Side-chain replacements in a nanobody against a KaiB domain protein

The target is a bacterial KaiB domain-containing protein, possibly represented here by a single domain. The site is one face of a helix, together with a nearby loop and strands.

Target sequence: MCKQYQLKLYVTGDTPRSQRAIANLYRICDQELPGQYQITVIDVTKSPQLAEAEHILVTPTLIKEFPNPVQRIVGDLSDTETVLWGLNIGISFKQD

Starting nanobody: QVKLQQSGGGLVQPGGSLRLSCAASESIRSFLAMGWYRQAPGNQRELVATIFSDLPPNYADSVKGRFTISRDNAKNTVYLQMNNLEPGDTAVYYCNLKVLRSGLRVEDYWGQGTQVTVSS

The two are predicted to dock like this:
Amino acid sequence: MCKQYQLKLYVTGDTPRSQRAIANLYRICDQELPGQYQITVIDVTKSPQLAEAEHILVTPTLIKEFPNPVQRIVGDLSDTETVLWGLNIGISFKQD
Amino acid sequence: QVKLQQSGGGLVQPGGSLRLSCAASESIRSFLAMGWYRQAPGNQRELVATIFSDLPPNYADSVKGRFTISRDNAKNTVYLQMNNLEPGDTAVYYCNLKVLRSGLRVEDYWGQGTQVTVSS
Repeated sequence: MCKQYQLKLYVTGDTPRSQRAIANLYRICDQELPGQYQITVIDVTKSPQLAEAEHILVTPTLIKEFPNPVQRIVGDLSDTETVLWGLNIGISFKQD
Repeated sequence: QVKLQQSGGGLVQPGGSLRLSCAASESIRSFLAMGWYRQAPGNQRELVATIFSDLPPNYADSVKGRFTISRDNAKNTVYLQMNNLEPGDTAVYYCNLKVLRSGLRVEDYWGQGTQVTVSS
């Protein structure tokens, strides 16, 4: 599988809210980026140094690290269009 | 570790029907998603139908009204009923299971693929 998008999802603990954000992200990526993504889930309670380094103030926070530009959004990712537009997901070849 | 065993593909005439099955080899305490994907020659793999956690089934626009995804949680089996098949449905169909494990790790399992061919 060719994976073009590198996505990190920061959550707080293994909770229903965290699980819902994870499910929403995979749903969006399978629909819009089939076979073209890699998702890393980071629990800020287990990796506080990573959360601090990225200035994660609230969770869930989704960061698109690749392709450029780096972009982020907050929230539970329930609205597909908000996520796609907020991160330019699916428009990768139209950006510098 | 988890093995997905697919069955049910084959050759069918336009307008025909097939039912695909995908059985997991183990009981799974939780799952994030189960679904069907397909890949035709020269194309990228595309989503056909999915069941995510407790959400209603979701379908690609091209198959709505013709395909039905269902599951039997007791047997860890997902099904795809394909009706009114068209030549454009010709592809290798893959089942996929996403399992959420402790530590919020998502494990992604794929079936071996089965050919569906719709020819006039």

All structures and outcomes here are computed predictions, untested by experiment. Numbering runs sequentially along each chain, with no antibody scheme applied.

At the start, binder Leu32 in CDR1 and Phe52 in CDR2 rest on the helix, which includes target Gln19 through Gln31. In CDR3, Lys98 pairs with target Asp30, while Leu104 reaches target Val41 on a strand. Each variant is made from the best design so far, called the parent, and only an improvement is carried forward. Replaced residues always belong to the binder.

The first variant is Leu55→Glu + Leu100→Trp. Leu55 grazes target Arg27, and Leu100 rests on target Gln19. The variant is predicted to leave the binder about as able to bind, so the parent stays. In a shifted pose, Glu55 meets target Arg20, and Trp100 covers target Val11, Asp14, Ile22 and Val41. Binder Leu104 loses target Asp14 and Val41, so the indole may largely be taking over its neighbor's work.

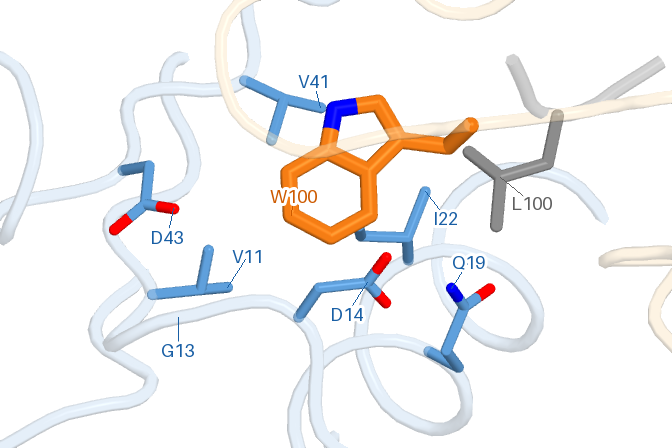
Leu100→Trp near target Val11, Asp14, Ile22 and Val41, with the old side chain gray, the new one orange and target residues blue. Each close-up shows one of several predicted models, with close polar atoms joined by dashes; the text goes by what most predictions agree on, which may be fewer bonds.

In Phe52→Tyr + Ser53→Arg, the old phenyl ring lies on target Tyr26 and Arg27, and the serine has no steady partner. This binder is predicted to bind more strongly and becomes the parent. Tyr52 keeps the packing and hydrogen bonds to target Asp30 and the Tyr26 backbone, while Arg53 reaches target Gln19 with another hydrogen bond. Either replacement could explain the gain.

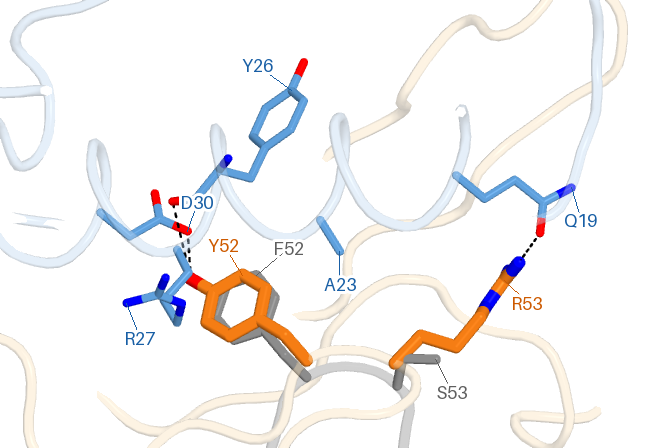
Phe52→Tyr + Ser53→Arg with target Gln19, Tyr26, Arg27 and Asp30.

Leu32→Ile + Leu100→Val + Val106→Glu changes residues that touch target Ala23, Gln19 and Tyr26, respectively. Binding is expected to decrease relative to the parent. All three new side chains meet target Tyr26, but the pose shifts and binder Lys98 loses its salt bridge to target Asp30. The new contacts probably fail to repay that disruption.

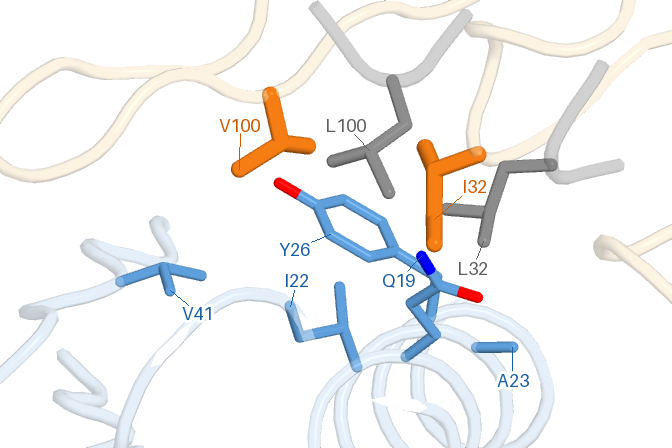
Leu32→Ile + Leu100→Val with target Gln19, Ile22, Ala23 and Tyr26.

Tyr52→Phe + Arg53→Val + Leu100→Phe alters the hydrogen-bond partners of target Tyr26, Asp30 and Gln19, plus the leucine beside Gln19. Predicted binding moves downward. Phe52 still lies on the helix and Phe100 touches target Gln19 and Ile22, but Val53 finds no steady partner. The missing hydrogen bonds are a plausible cause.

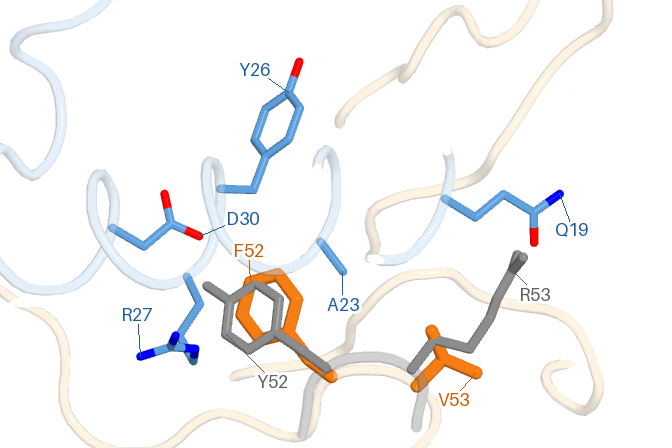
Tyr52→Phe + Arg53→Val with target Gln19, Tyr26 and Asp30.

In Leu55→Tyr + Lys98→Ala, the leucine touches target Arg27, while the lysine lies along target Tyr26 and pairs with Asp30. This form is predicted to grip far less tightly. No reliable pose emerges. Alanine cannot make the salt bridge, a likely cost, though the bulkier Tyr55 may contribute.

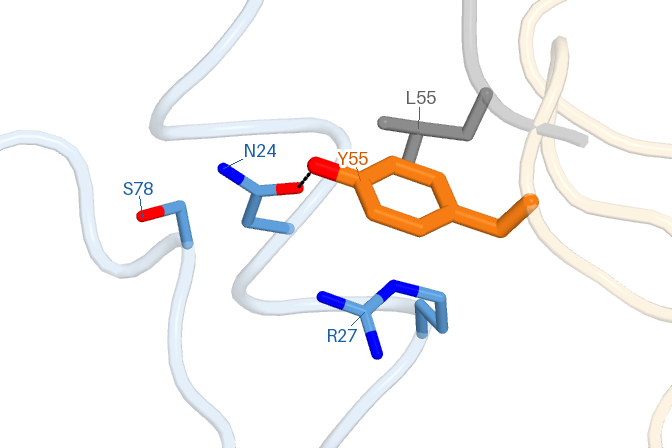
Leu55→Tyr with target Asn24 and Arg27.

Asp54→Gln + Pro57→Ile replaces two CDR2 residues without steady target contacts. The variant is predicted to leave the binder better able to bind, and becomes the parent. Gln54 only brushes target Pro16, Gln19 and Arg20, and Ile57 has no steady contact. Elsewhere, binder Leu32 gains target Tyr26 and binder Leu55 gains target Ala23. Removing a charge or a rigid proline may let the loop settle better.

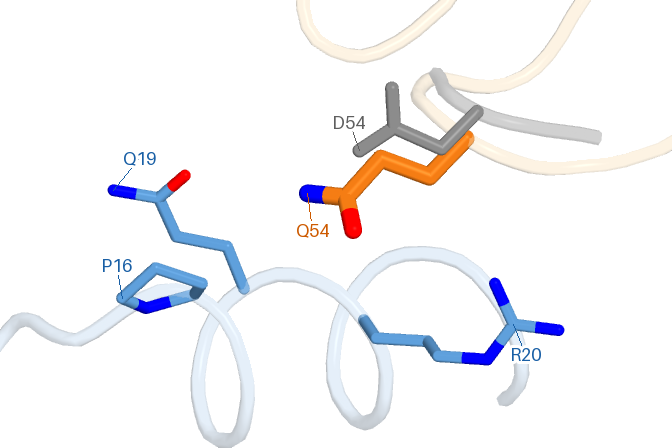
Asp54→Gln with target Pro16, Gln19 and Arg20.

In Asn58→Tyr + Leu100→Ile, the asparagine hydrogen bonds to target Gln31 and the leucine touches target Gln19. This binder is computed to bind more weakly than the parent. Tyr58 lies against target Gln31 without the hydrogen bond, and Ile100 merely skims target Ile22. Isoleucine branches nearer the backbone and may fit less well, although the two effects cannot be separated.

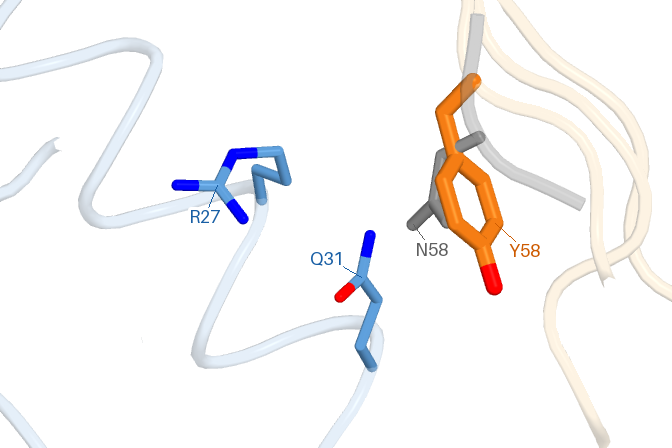
Asn58→Tyr with target Arg27 and Gln31.

Leu104→Ile + Val106→Leu changes a leucine lying on target Asp14, Ile22 and Val41, and a valine on target Tyr26. Binding is expected to fall sharply. There is no dependable pose to explain why. Both replacements remain hydrophobic, which suggests that shape matters in this part of CDR3.

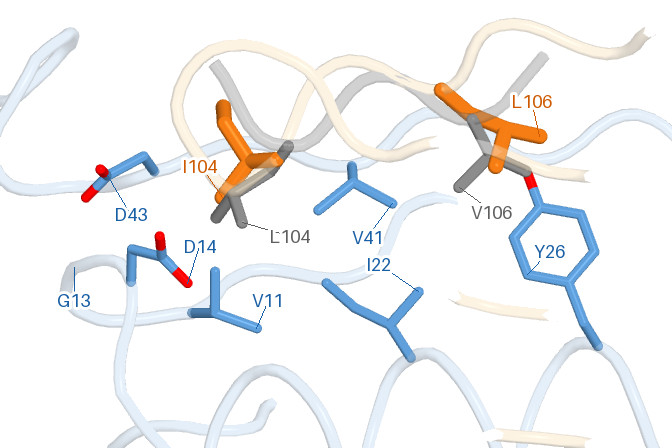
Leu104→Ile + Val106→Leu with target Asp14, Ile22, Tyr26 and Val41.

In Leu55→His + Leu100→Met, Leu55 spans target Ala23, Asn24 and Arg27, and Leu100 touches target Gln19. The predicted direction for binding is downward. His55 hydrogen bonds to target Asn24 but leaves Ala23, while Met100 touches target Gln19 and Ile22. Binder Leu32 also loses target Ile22 and Tyr26, so reduced nonpolar packing may outweigh the new bond.

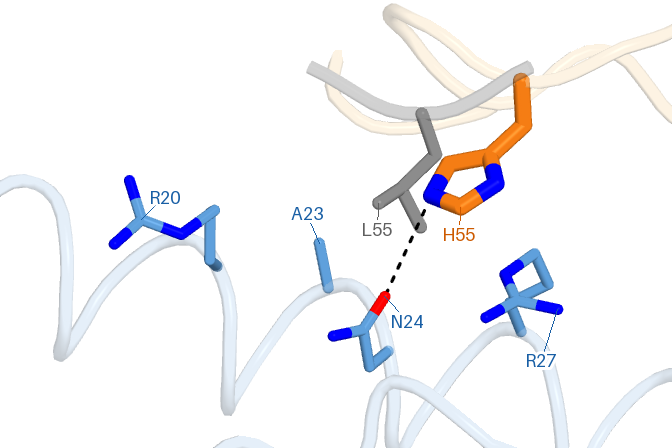
Leu55→His with target Ala23, Asn24 and Arg27.

Leu32→Glu + Tyr52→Arg replaces a leucine on target Ile22, Ala23 and Tyr26, and a tyrosine on target Tyr26, Arg27 and Asp30. The modelled grip is far looser. Arg52 forms a salt bridge with target Asp30, but the pose shifts and Glu32 retains only target Ala23. Charged groups probably cover the nonpolar middle of the helix poorly.

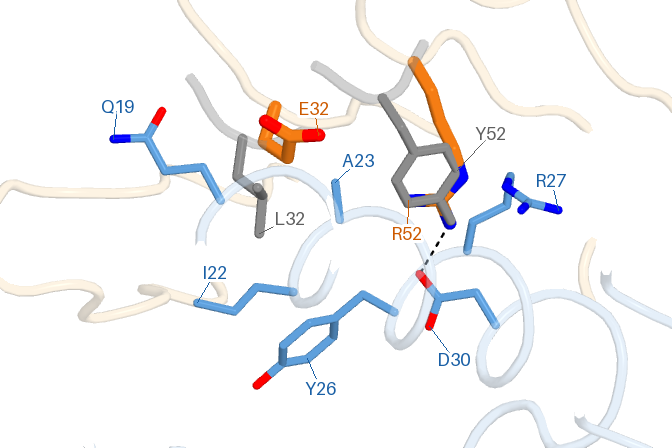
Leu32→Glu + Tyr52→Arg with target Ile22, Ala23, Tyr26 and Asp30.

Leu55→Asp + Leu100→Ser returns to the leucine on target Ala23, Asn24 and Arg27 and the one on target Gln19. The variant is predicted to leave the binder much less able to bind. Its placement is too uncertain to read contacts, but such short polar side chains presumably cannot supply the leucines' packing.

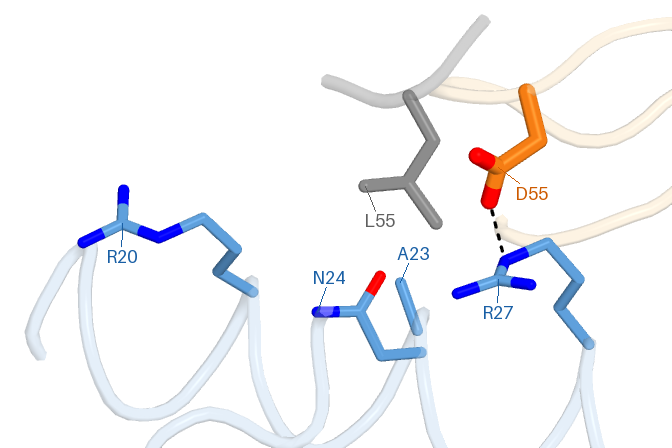
Leu55→Asp with target Arg20, Ala23, Asn24 and Arg27.

In Lys98→Arg + Leu104→Arg, the lysine engages target Tyr26 and Asp30, and the leucine target Asp14, Ile22 and Val41. This binder is predicted to bind far more weakly. Arg98 preserves the lysine's contacts and adds a hydrogen bond to target Tyr37, whereas Arg104 keeps only target Val41. Position 104 is the likelier culprit, though packing around target Asp30 also thins.

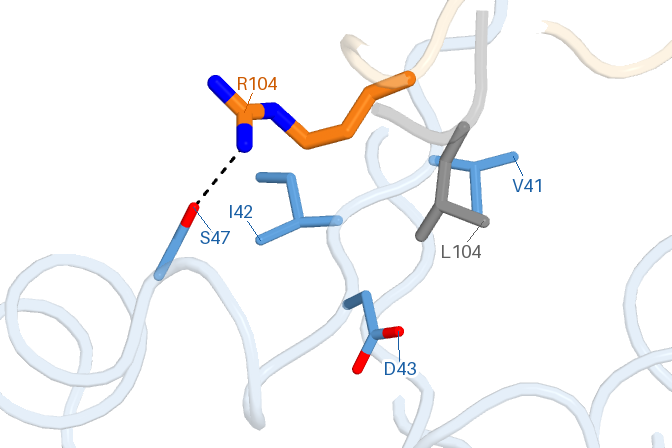
Leu104→Arg with target Val41 and Asp43, the old binder laid onto the new pose.

Next comes Tyr52→Phe + Gln54→Asp + Leu55→Glu. Tyr52 hydrogen bonds to target Asp30, Gln54 brushes target Pro16, Gln19 and Arg20, and Leu55 covers target Ala23, Asn24 and Arg27. Binding is expected to decrease. Phe52 lacks the hydrogen bond, Asp54 has no steady contact, and Glu55 keeps only target Arg27. Neither acid forms a salt bridge with the nearby target arginines, so the lost packing probably goes uncompensated.

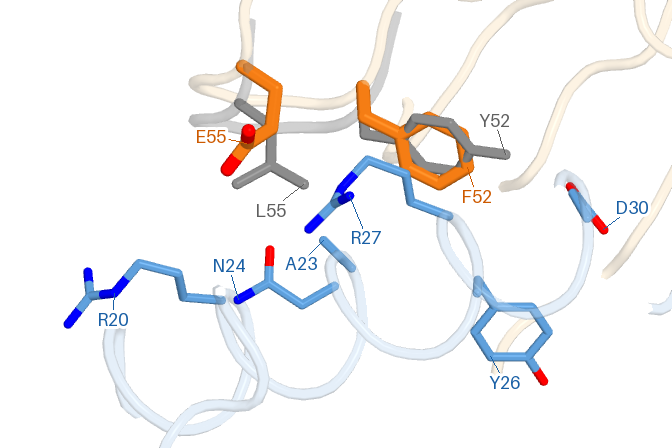
Tyr52→Phe + Leu55→Glu with target Ala23, Tyr26, Arg27 and Asp30.

In Tyr52→Phe + Asn58→Tyr + Asp108→Gln, the first two residues hydrogen bond to target Asp30 and Gln31, respectively, and Asp108 has no steady partner. Predicted binding moves upward, making this the parent. Phe52 lies on target Ala23 and Arg27, while Tyr58 packs against target Arg27 and Gln31 and hydrogen bonds to the latter. Gln108 hardly reaches the target, but binder Gln54 now engages target Pro16, Gln19 and Arg20. Phe52 and Tyr58 each appear in earlier losing variants, so their value seems to depend on what accompanies them.

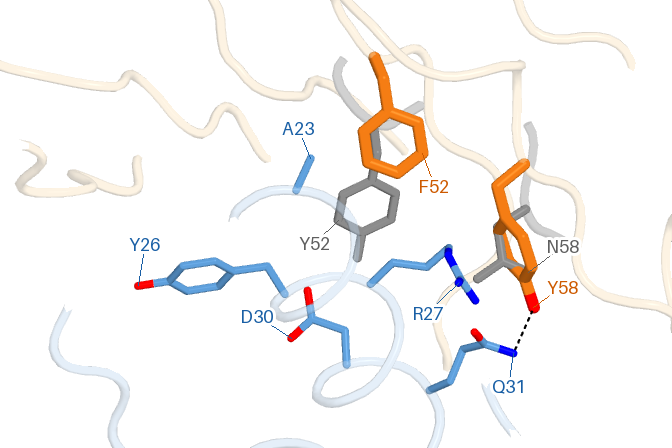
Tyr52→Phe + Asn58→Tyr with target Ala23, Arg27, Asp30 and Gln31.

Leu104→Phe + Gln108→Phe replaces a leucine on target Asp14, Val41 and Asp43, and a glutamine grazing target Tyr26 and Tyr37. This form is predicted to grip much less tightly. Yet Phe104 adds target Val11, Gly13 and Ile22, and Phe108 rests on target Tyr26. The contacts do not explain the loss.

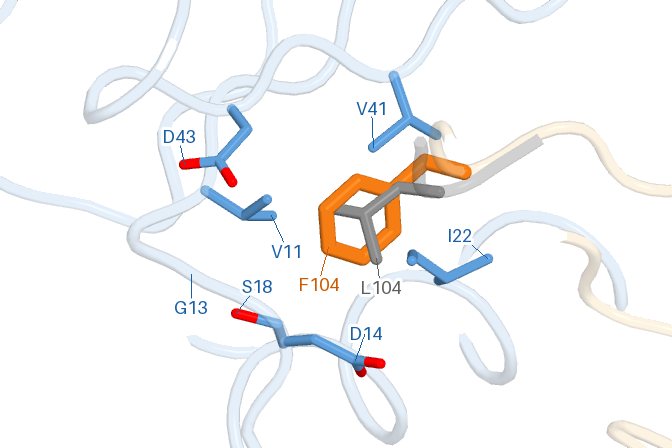
Leu104→Phe with target Val11, Gly13, Ile22 and Val41.

In Leu100→Gln + Leu104→Ile, Leu100 touches target Gln19 and Ile22, and Leu104 target Asp14, Val41 and Asp43. The variant is expected to leave the binder far less able to bind. Gln100 makes only glancing contact, and Ile104 trades target Asp14 for Val11 and Ile22. Binder Arg53 also loses its bond to target Gln19, suggesting that a changed CDR3 fit can unsettle CDR2.

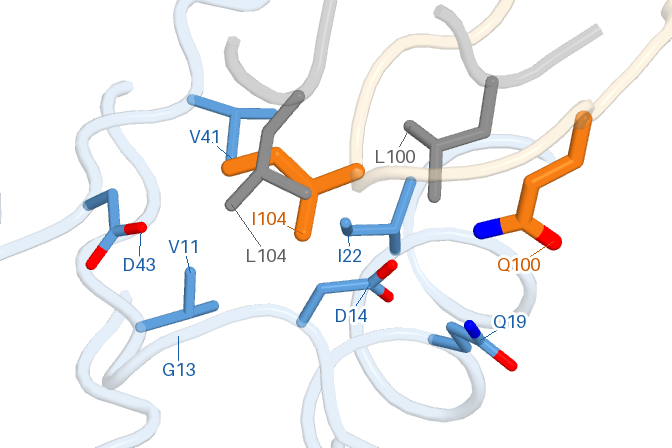
Leu100→Gln + Leu104→Ile with target Asp14, Gln19, Ile22 and Val41.

Leu32→Ser + Gln108→Val changes a leucine on target Gln19 and Ala23, and the glutamine that skims target Tyr26 and Tyr37. Binding is expected to drop steeply. No trustworthy pose results. Losing nonpolar cover over the helix is a plausible cause, though Val108 may share responsibility.

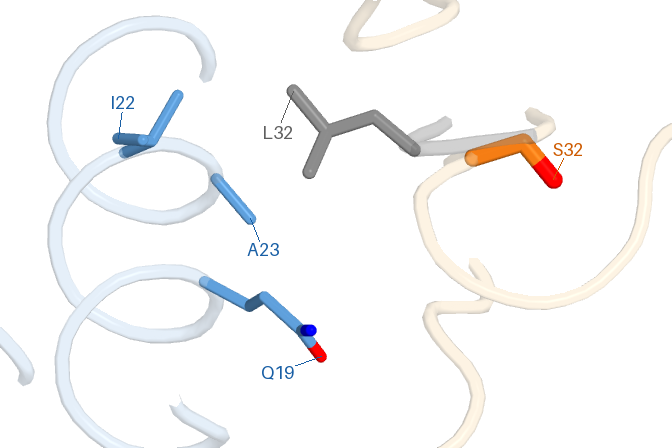
Leu32→Ser with target Gln19, Ile22 and Ala23.

The best design carries Ser53→Arg + Asp54→Gln + Pro57→Ile + Asn58→Tyr + Asp108→Gln, with position 52 back at phenylalanine. It is predicted to bind far better than the start, and its interface is modelled with confidence.

Final nanobody: QVKLQQSGGGLVQPGGSLRLSCAASESIRSFLAMGWYRQAPGNQRELVATIFRQLPIYYADSVKGRFTISRDNAKNTVYLQMNNLEPGDTAVYYCNLKVLRSGLRVEQYWGQGTQVTVSS

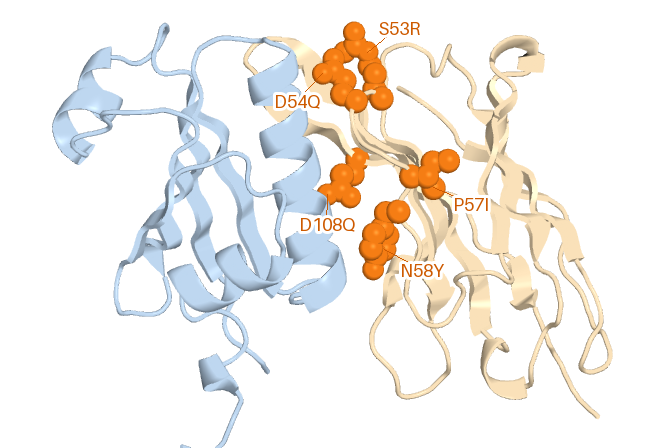
The final complex, with the target pale blue, the binder pale orange and side chains that differ from the start as orange spheres.

The predictions favor a binder that covers the target helix with nonpolar side chains: leucines at 32, 55 and 100, an aromatic ring at 52, and Val106 against target Tyr26. They also favor keeping Leu104 against target Val41 and Lys98 paired with target Asp30. Every improvement involves CDR2, where the best design uses long hydrogen-bonding side chains, with Arg53 and Gln54 reaching target Gln19 and Tyr58 reaching target Gln31.

The predictions disfavor polar or charged substitutes for these leucines as a route to improvement, and every variant that alters Leu104 fares far worse, even with another hydrophobic residue. Because the replacements come in groups, these preferences are inferences. They point toward preserving the existing packing and salt bridge while adding contacts toward the ends of the helix.